# Design review: a nanobody against NADH-quinone oxidoreductase subunit I

The target was NADH-quinone oxidoreductase subunit I from *Bordetella bronchiseptica*.

Target sequence: MEAIKDFFGSLLLTELFKGLRLTGKYFFKRKVTLRYPMEKTPTSARFRGLHALRRYPNGEERCIACKLCEAVCPALAITIESEQRDDGTRRTTRYDIDLTKCIFCGFCEESCPVDSIVETHIHEYHGEKRGDLYFTKDMLLAVGDRYEAEIARRRAEDAPYR

Starting nanobody, numbered sequentially: QLQLVESGGGLVQAGGSLRLSCTASGSTYSMGWFRQGPGKEREFVAYIKVRSGRTYYADSVKGRFTISRDNAKNTLYLQMNSLKSEDTAVYYCAALPPYDLDPLVWGKGTRVTVSS

Backbone model:
Amino acid sequence: MEAIKDFFGSLLLTELFKGLRLTGKYFFKRKVTLRYPMEKTPTSARFRGLHALRRYPNGEERCIACKLCEAVCPALAITIESEQRDDGTRRTTRYDIDLTKCIFCGFCEESCPVDSIVETHIHEYHGEKRGDLYFTKDMLLAVGDRYEAEIARRRAEDAPYR
Amino acid sequence: QLQLVESGGGLVQAGGSLRLSCTASGSTYSMGWFRQGPGKEREFVAYIKVRSGRTYYADSVKGRFTISRDNAKNTLYLQMNSLKSEDTAVYYCAALPPYDLDPLVWGKGTRVTVSS
Repeated sequence: MEAIKDFFGSLLLTELFKGLRLTGKYFFKRKVTLRYPMEKTPTSARFRGLHALRRYPNGEERCIACKLCEAVCPALAITIESEQRDDGTRRTTRYDIDLTKCIFCGFCEESCPVDSIVETHIHEYHGEKRGDLYFTKDMLLAVGDRYEAEIARRRAEDAPYR
Repeated sequence: QLQLVESGGGLVQAGGSLRLSCTASGSTYSMGWFRQGPGKEREFVAYIKVRSGRTYYADSVKGRFTISRDNAKNTLYLQMNSLKSEDTAVYYCAALPPYDLDPLVWGKGTRVTVSS
């Protein structure tokens, strides 16, 4: 009996269970901070890892033009211009993201005091020109307007194949 | 309605220190400080996420200002050290209510004057 246990332990059963445990480990590690950059070429991608600007339910923009997301971006991908409103508060007149520079680290989303700028897992392949990955304020707001419910639920997960 | 009351402003000499306080009447998700100097537009100073405690600073105040919060008292603090004349401004507390649906709320402001 001991020779049989040693045989199975050394060659067949132990290695099979080790393989199953390893697979389980990788399954749980999907949520770890392995945010690899979106390294797919700009010409082959559009809306990959796409950012969005959010609004409140009454349609008001959340962004208060604090420029914190611009300051924390390690890739310098965000450009903001702003103006003062009559009530003394600020709003953006320009909010651009150059996705060819962006490394999808999530620091902009994490830093935002009003949950305005967010990263999504919205995937659509439609990129054949350099400008296809330069997103303006109106484009980012449109992404936010279109996908608000999904943005709230599913930023951390990738959609099934389609 | 969430209400914010600032205090702690005043006159201080350059190189001096001052601590601002902001008490919130209810729960908040985030709190921060903005300022508006004479003839200038309102600008971001510092902000804290209430749950994580993570802090963020404008480049102009990094290393000199420290934001903190007493969660039990719903009170935000801004410790301002090594003050410069450029820090002269009305300092506004701002807070995001917990409902995600409500806009940022502003305090009345407290004046800080740094003399040379």

All structures and outcomes here were computed rather than measured, and real binding may differ.

## 1. K49→E and R54→K

Both mutated residues had engaged target E110: binder K49 hydrogen-bonded to its backbone, and binder R54 formed a salt bridge with it. The mutant was flagged for a large predicted affinity loss, and the starting design remained the running best. No reliable pose emerged. A carboxylate near E110 was plausibly repelled, although the two mutations were not separated.

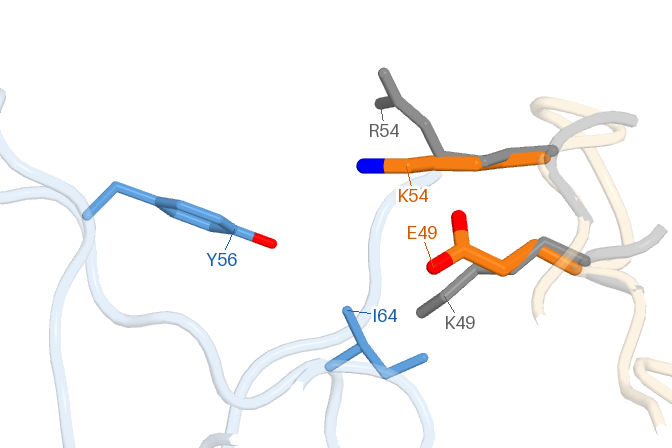
K49→E and R54→K, with the old binder overlaid on the new pose, old side chains gray, new ones orange, and target Y56 and I64 blue. Dashes in these pictures mark polar contacts in a single prediction; the text goes by what most predictions agree on, which may be fewer bonds.

## 2. S30→T and P103→M

Binder S30 had hydrogen-bonded to the backbone of target P113, and P103 had rested against target Y56. With these mutations, predicted affinity rose sharply, and the mutant became the running best. T30 kept the hydrogen bond and also packed against P113, while M103 reached both target Y56 and E60. The added methyl group and longer side chain probably buried more surface, but neither could be credited alone.

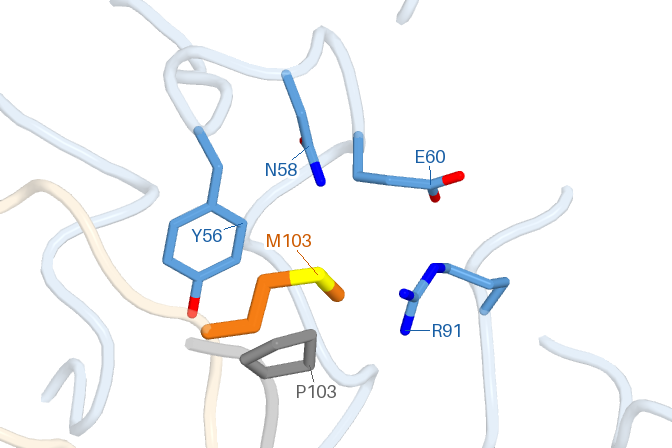
P103→M with target Y56, N58, E60 and R91.

## 3. D100→R

Binder D100 had formed salt bridges with target R54 and R62, while lying near the like-charged target D115. Taken on its own, D100→R appeared to disfavor modelled binding and was dropped. R100 found no stable partner. The likely cost was replacing two salt bridges with a positive charge beside two arginines.

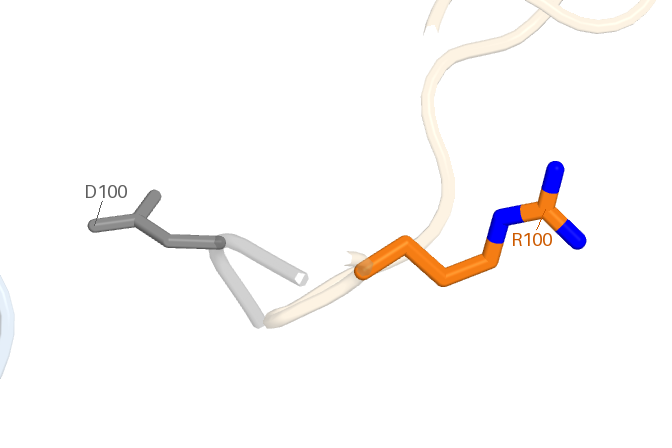
D100→R, with the old binder overlaid on the new pose and no target residue close enough to draw.

## 4. T30→W

Binder T30 had both hydrogen-bonded to and packed against target P113. The computed verdict on T30→W was strongly detrimental, so threonine stayed. The binder could no longer be placed with confidence, suggesting that an indole ring was too bulky to sit against this target loop.

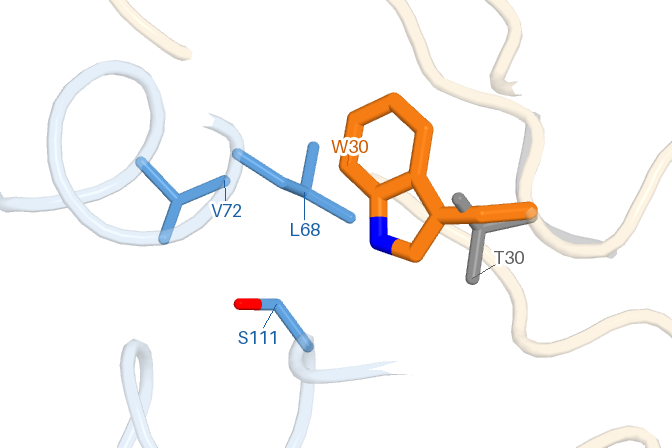
T30→W with target L68, V72 and S111, the old binder overlaid on the new pose.

## 5. D102→A and L104→Y

Binder D102 had only grazed target Y56, while L104 had packed against target I64 and V114. The pair was predicted to strengthen binding slightly, and both mutations entered the running best. A102 remained peripheral. Y104 kept the hydrophobic contacts and gained a hydrogen bond to target Y56. Because that bond used the binder's backbone, it suggested a small loop adjustment more than a need for tyrosine.

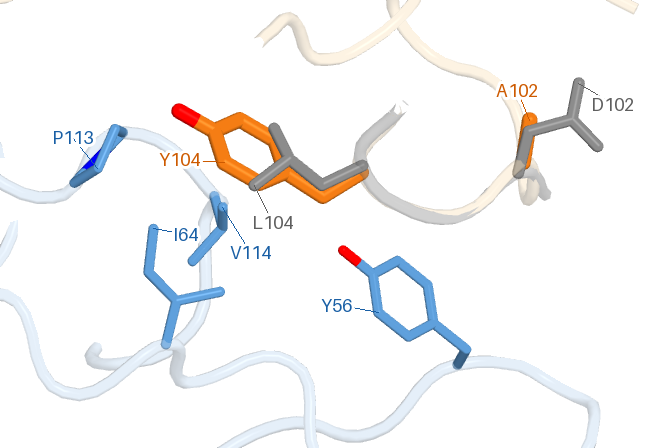
L104→Y and D102→A with target Y56, I64, P113 and V114.

## 6. M103→S and Y104→L

Binder M103 had contacted target Y56 and E60, and Y104 had engaged target Y56, I64 and V114. This mutant gave a predicted affinity loss and was set aside. L104 preserved the tyrosine's contacts, whereas S103 reached only Y56. Contacts with target G88 and R90 also lapsed, though binder K49 gained a salt bridge to target E110. Poorer packing by the small, polar serine seemed the likelier cause.

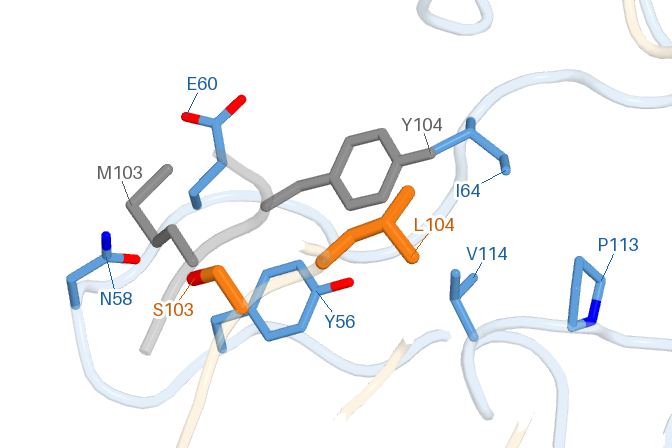
Y104→L and M103→S with target Y56, N58, E60, I64, P113 and V114.

## 7. Y104→L

Binder Y104 had covered target I64 and V114, with its backbone bonded to target Y56. The reversion was flagged as making little difference to predicted affinity, and the running best kept tyrosine. Leucine made all the same contacts, so the aromatic ring appeared dispensable. This also pointed to M103→S as the liability in mutant 6.

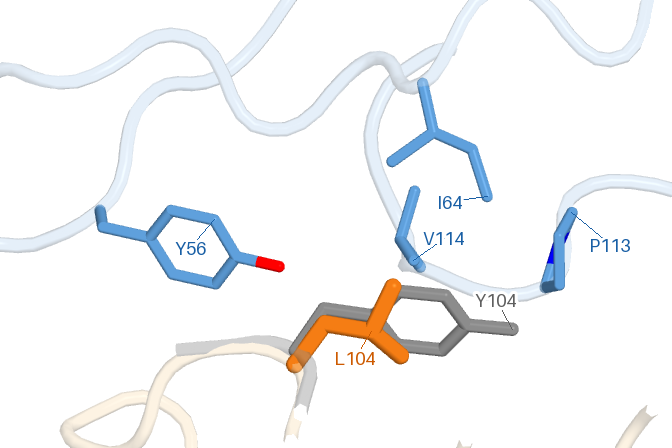
Y104→L with target Y56, I64, P113 and V114.

## 8. M103→P and Y104→P

Between them, binder M103 and Y104 had touched target Y56, E60, I64 and V114. With two prolines in their place, predicted affinity held about steady, and the running best stood. Both prolines packed only against target Y56, and the backbone hydrogen bond disappeared, as expected for a residue lacking an amide hydrogen. New contacts may have compensated: binder Y29, Y47 and L96 reached target D115, C112 and Y56, respectively.

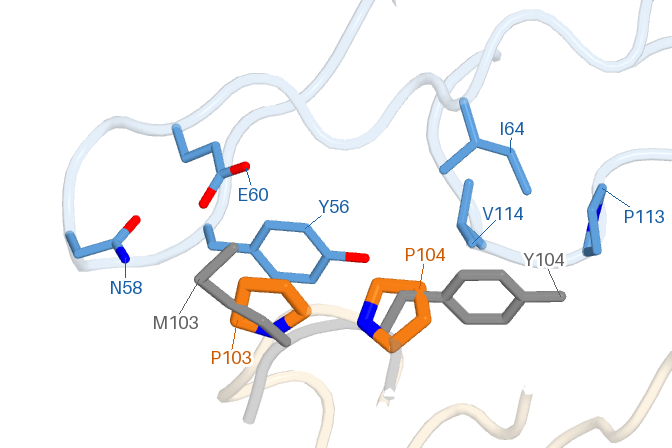
Y104→P and M103→P with target Y56, N58, E60, I64, P113 and V114.

## 9. T30→M and Y47→V

Binder T30 had held target P113, while Y47 had lain across target L68, S111 and P113 and hydrogen-bonded to the S111 backbone. Taken together, the mutations appeared to disfavor modelled binding heavily, and neither was kept. No dependable pose was found. Valine probably could not span the tyrosine's patch, and methionine may have crowded P113; either could have been responsible.

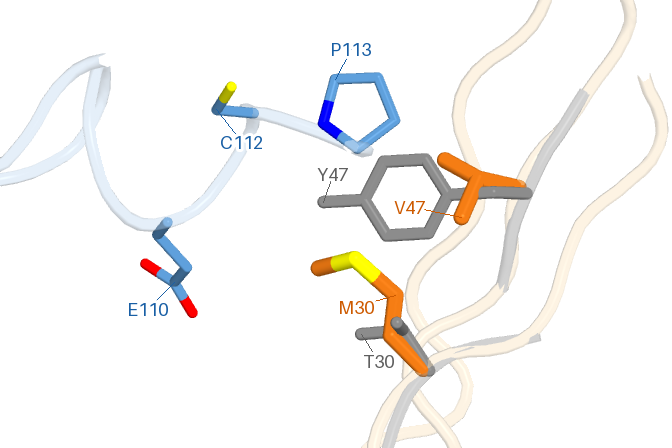
Y47→V and T30→M with target E110, C112 and P113, the old binder overlaid on the new pose.

## 10. Y29→R

Binder Y29 had lightly brushed target D115 and R162. The prediction judged Y29→R detrimental, so tyrosine was retained. R29 formed a salt bridge with D115 but also approached target R155, and contacts with target G88 and E60 were lost elsewhere. Repulsion and those losses may have outweighed both this bridge and a new one between binder D100 and target R155.

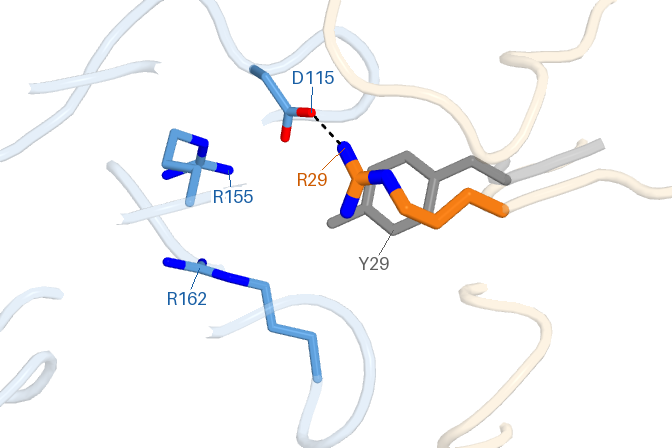
Y29→R with target D115, R155 and R162.

## 11. T30→P and M103→P

Binder T30 had hydrogen-bonded to target P113, and M103 had leaned on target Y56 and E60. The mutations were predicted to weaken binding greatly and were discarded. The pose was too uncertain to assign contacts. Since P103 had been tolerated in mutant 8, albeit beside P104, suspicion fell more on P30, which had neither a hydroxyl nor an amide hydrogen to donate.

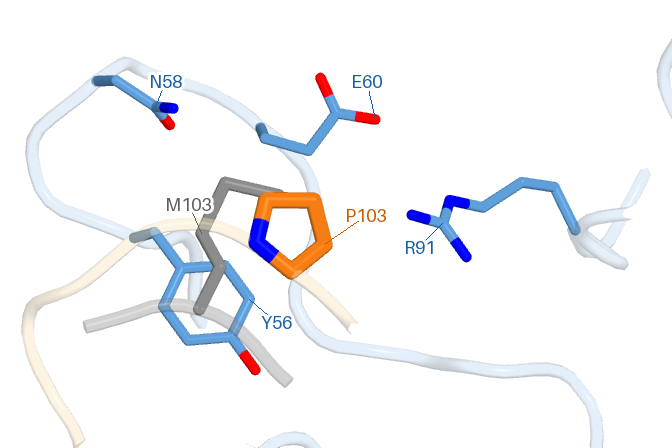
M103→P with target Y56, N58, E60 and R91.

## 12. Y99→P

Binder Y99 had made no lasting contact with the target. The mutant came out near parity in predicted affinity and was not adopted. P99 was equally unengaged, which probably explained the tolerance. The salt bridge from binder R54 to target E110 vanished while binder Y47 gained a bond to the E110 backbone, hinting that the bridge was replaceable.

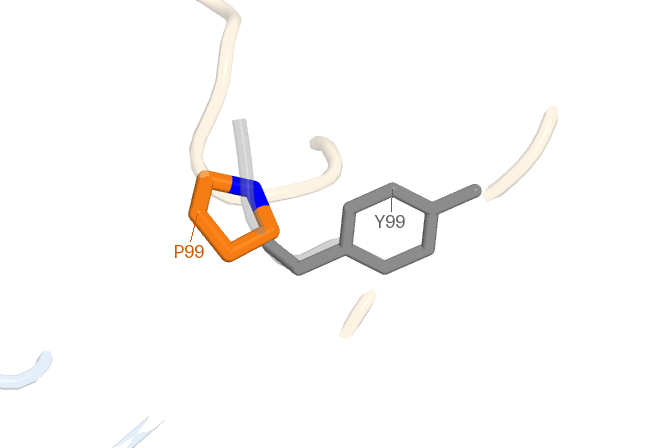
Y99→P, with no target residue close enough to draw.

## 13. Y29→R and M103→P

Binder Y29 had skimmed target D115 and R162, and M103 had packed against target Y56 and E60. The combination was flagged for a large predicted affinity loss, leaving the running best unchanged. No trustworthy pose remained to explain it. The loss exceeded that of Y29→R alone, suggesting that tolerance of P103 depended on the surrounding sequence.

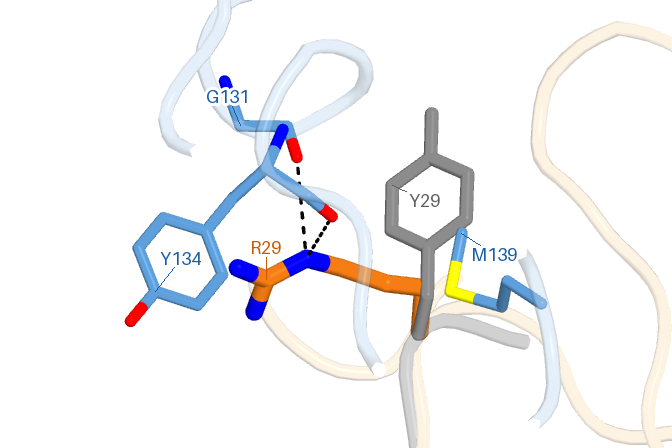
Y29→R with target G131, Y134 and M139, the old binder overlaid on the new pose.

## 14. R51→I

Binder R51 had packed against target P160 and hydrogen-bonded to its backbone. Through this single mutation, predicted affinity rose, giving a new running best. I51 kept the packing without the hydrogen bond, and binder D100 gained packing against target R62. A compact hydrophobic side chain plausibly suited the proline ring better, while also removing a positive charge near target R162.

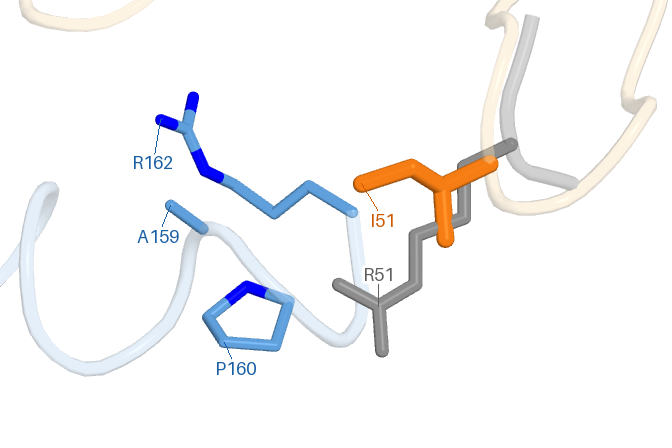
R51→I with target A159, P160 and R162.

## 15. Y29→D and I51→K

In the running best, binder Y29 and I51 had rested on target A159 and P160, respectively. Together, the mutations appeared to disfavor modelled binding slightly and were not carried forward. D29 lost its packing and lay near the like-charged target D115. K51 hydrogen-bonded to the A159 and P160 backbones and touched target R162. These additions apparently fell just short of offsetting the repulsion and lost nonpolar contact.

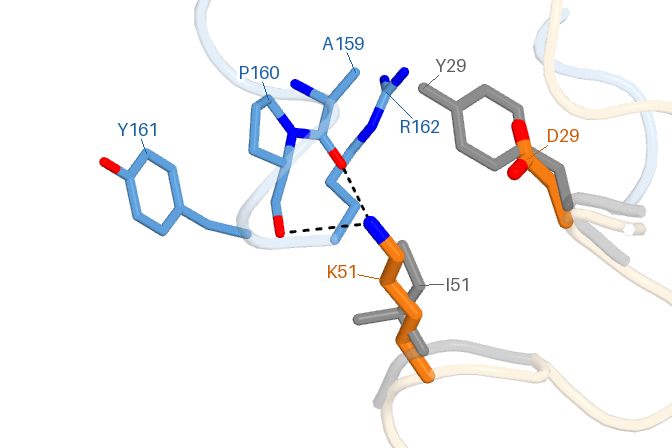
I51→K and Y29→D with target A159, P160, Y161 and R162.

## 16. D100→F and Y104→S

Binder D100 had paired with target R54 and R62, and Y104 had engaged target Y56, I64 and V114. The computed verdict was severely detrimental, and the mutant was rejected. F100 retained only its backbone hydrogen bond to R62, while S104 scarcely reached Y56 and V114. Losing salt bridges and hydrophobic packing at once probably accounted for the size of the drop.

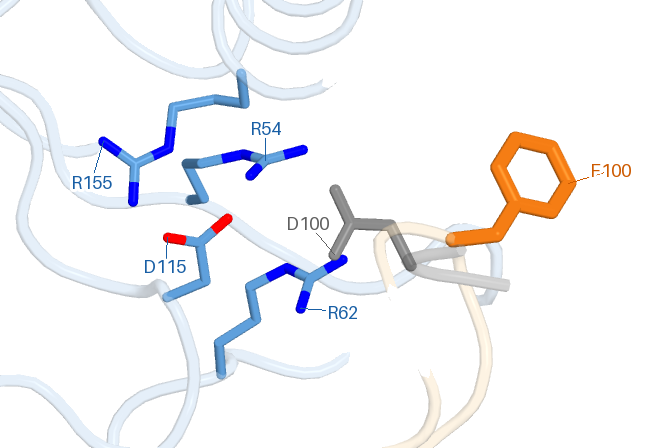
D100→F with target R54, R62, D115 and R155.

## 17. K49→R and L101→M

Binder K49 had hydrogen-bonded to the backbone of target E110, and L101 had only glanced off target P57. The mutations left predicted binding essentially unchanged and were not kept. M101 packed against P57. R49 exchanged its E110 bond for a salt bridge with target D115 and bonds to the backbones of target C112 and R162. Its nearness to the positive charges of target R155 and R162, along with lost contacts at target G88, may have cancelled these gains.

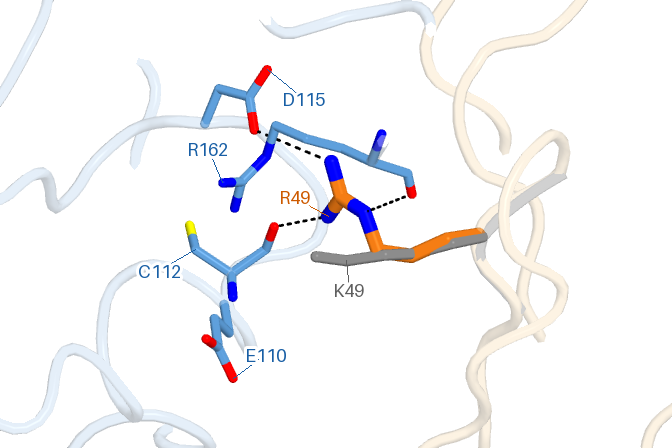
K49→R with target E110, C112, D115 and R162.

## The best design and what the target wants

The best design was mutant 14, carrying S30→T, R51→I, D102→A, P103→M and L104→Y. It was predicted to bind far better than the start, with a confidently modelled interface.

Final sequence: QLQLVESGGGLVQAGGSLRLSCTASGSTYTMGWFRQGPGKEREFVAYIKVISGRTYYADSVKGRFTISRDNAKNTLYLQMNSLKSEDTAVYYCAALPPYDLAMYVWGKGTRVTVSS

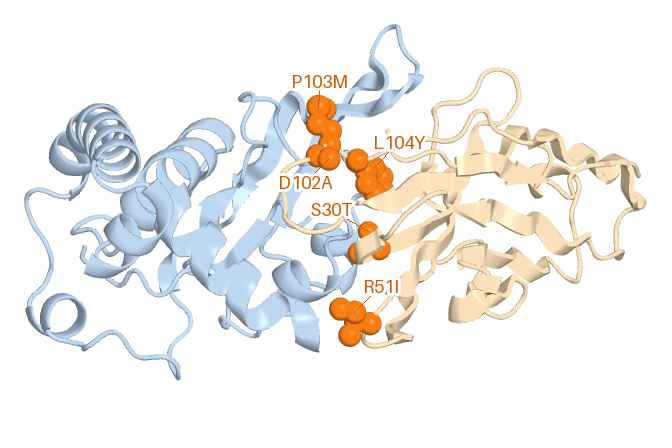
The final complex, with the target pale blue, the binder pale orange and side chains that differ from the start as orange spheres.

The predictions favored a close fit around target E110 to P113: threonine at binder position 30, tyrosine at 47 and a basic residue at 49. They also favored aspartate at binder position 100, facing target R54 and R62. Binder F34, F44 and Y56 added aromatic packing around target I64, C66 and L68, and binder E41 paired with target R90, but these four were never varied.

Elsewhere, the predictions leaned toward nonpolar packing. Isoleucine at binder position 51 suited target P160, methionine at 103 suited target Y56, and either tyrosine or leucine at 104 covered target I64 and V114. Tyrosine fared best at binder position 29, while 99, 101 and 102 tolerated the substitutions tried.

The clearest things to avoid, each predicted to hurt on its own, were tryptophan at binder position 30 and arginine at 29 or 100. Paired mutations also cast doubt on aspartate at 29, methionine or proline at 30, valine at 47, glutamate at 49, phenylalanine at 100 and serine at 103 or 104. Near target D115, R155 and R162, where opposite charges sat close together, the predictions favored neutral packing over added charge.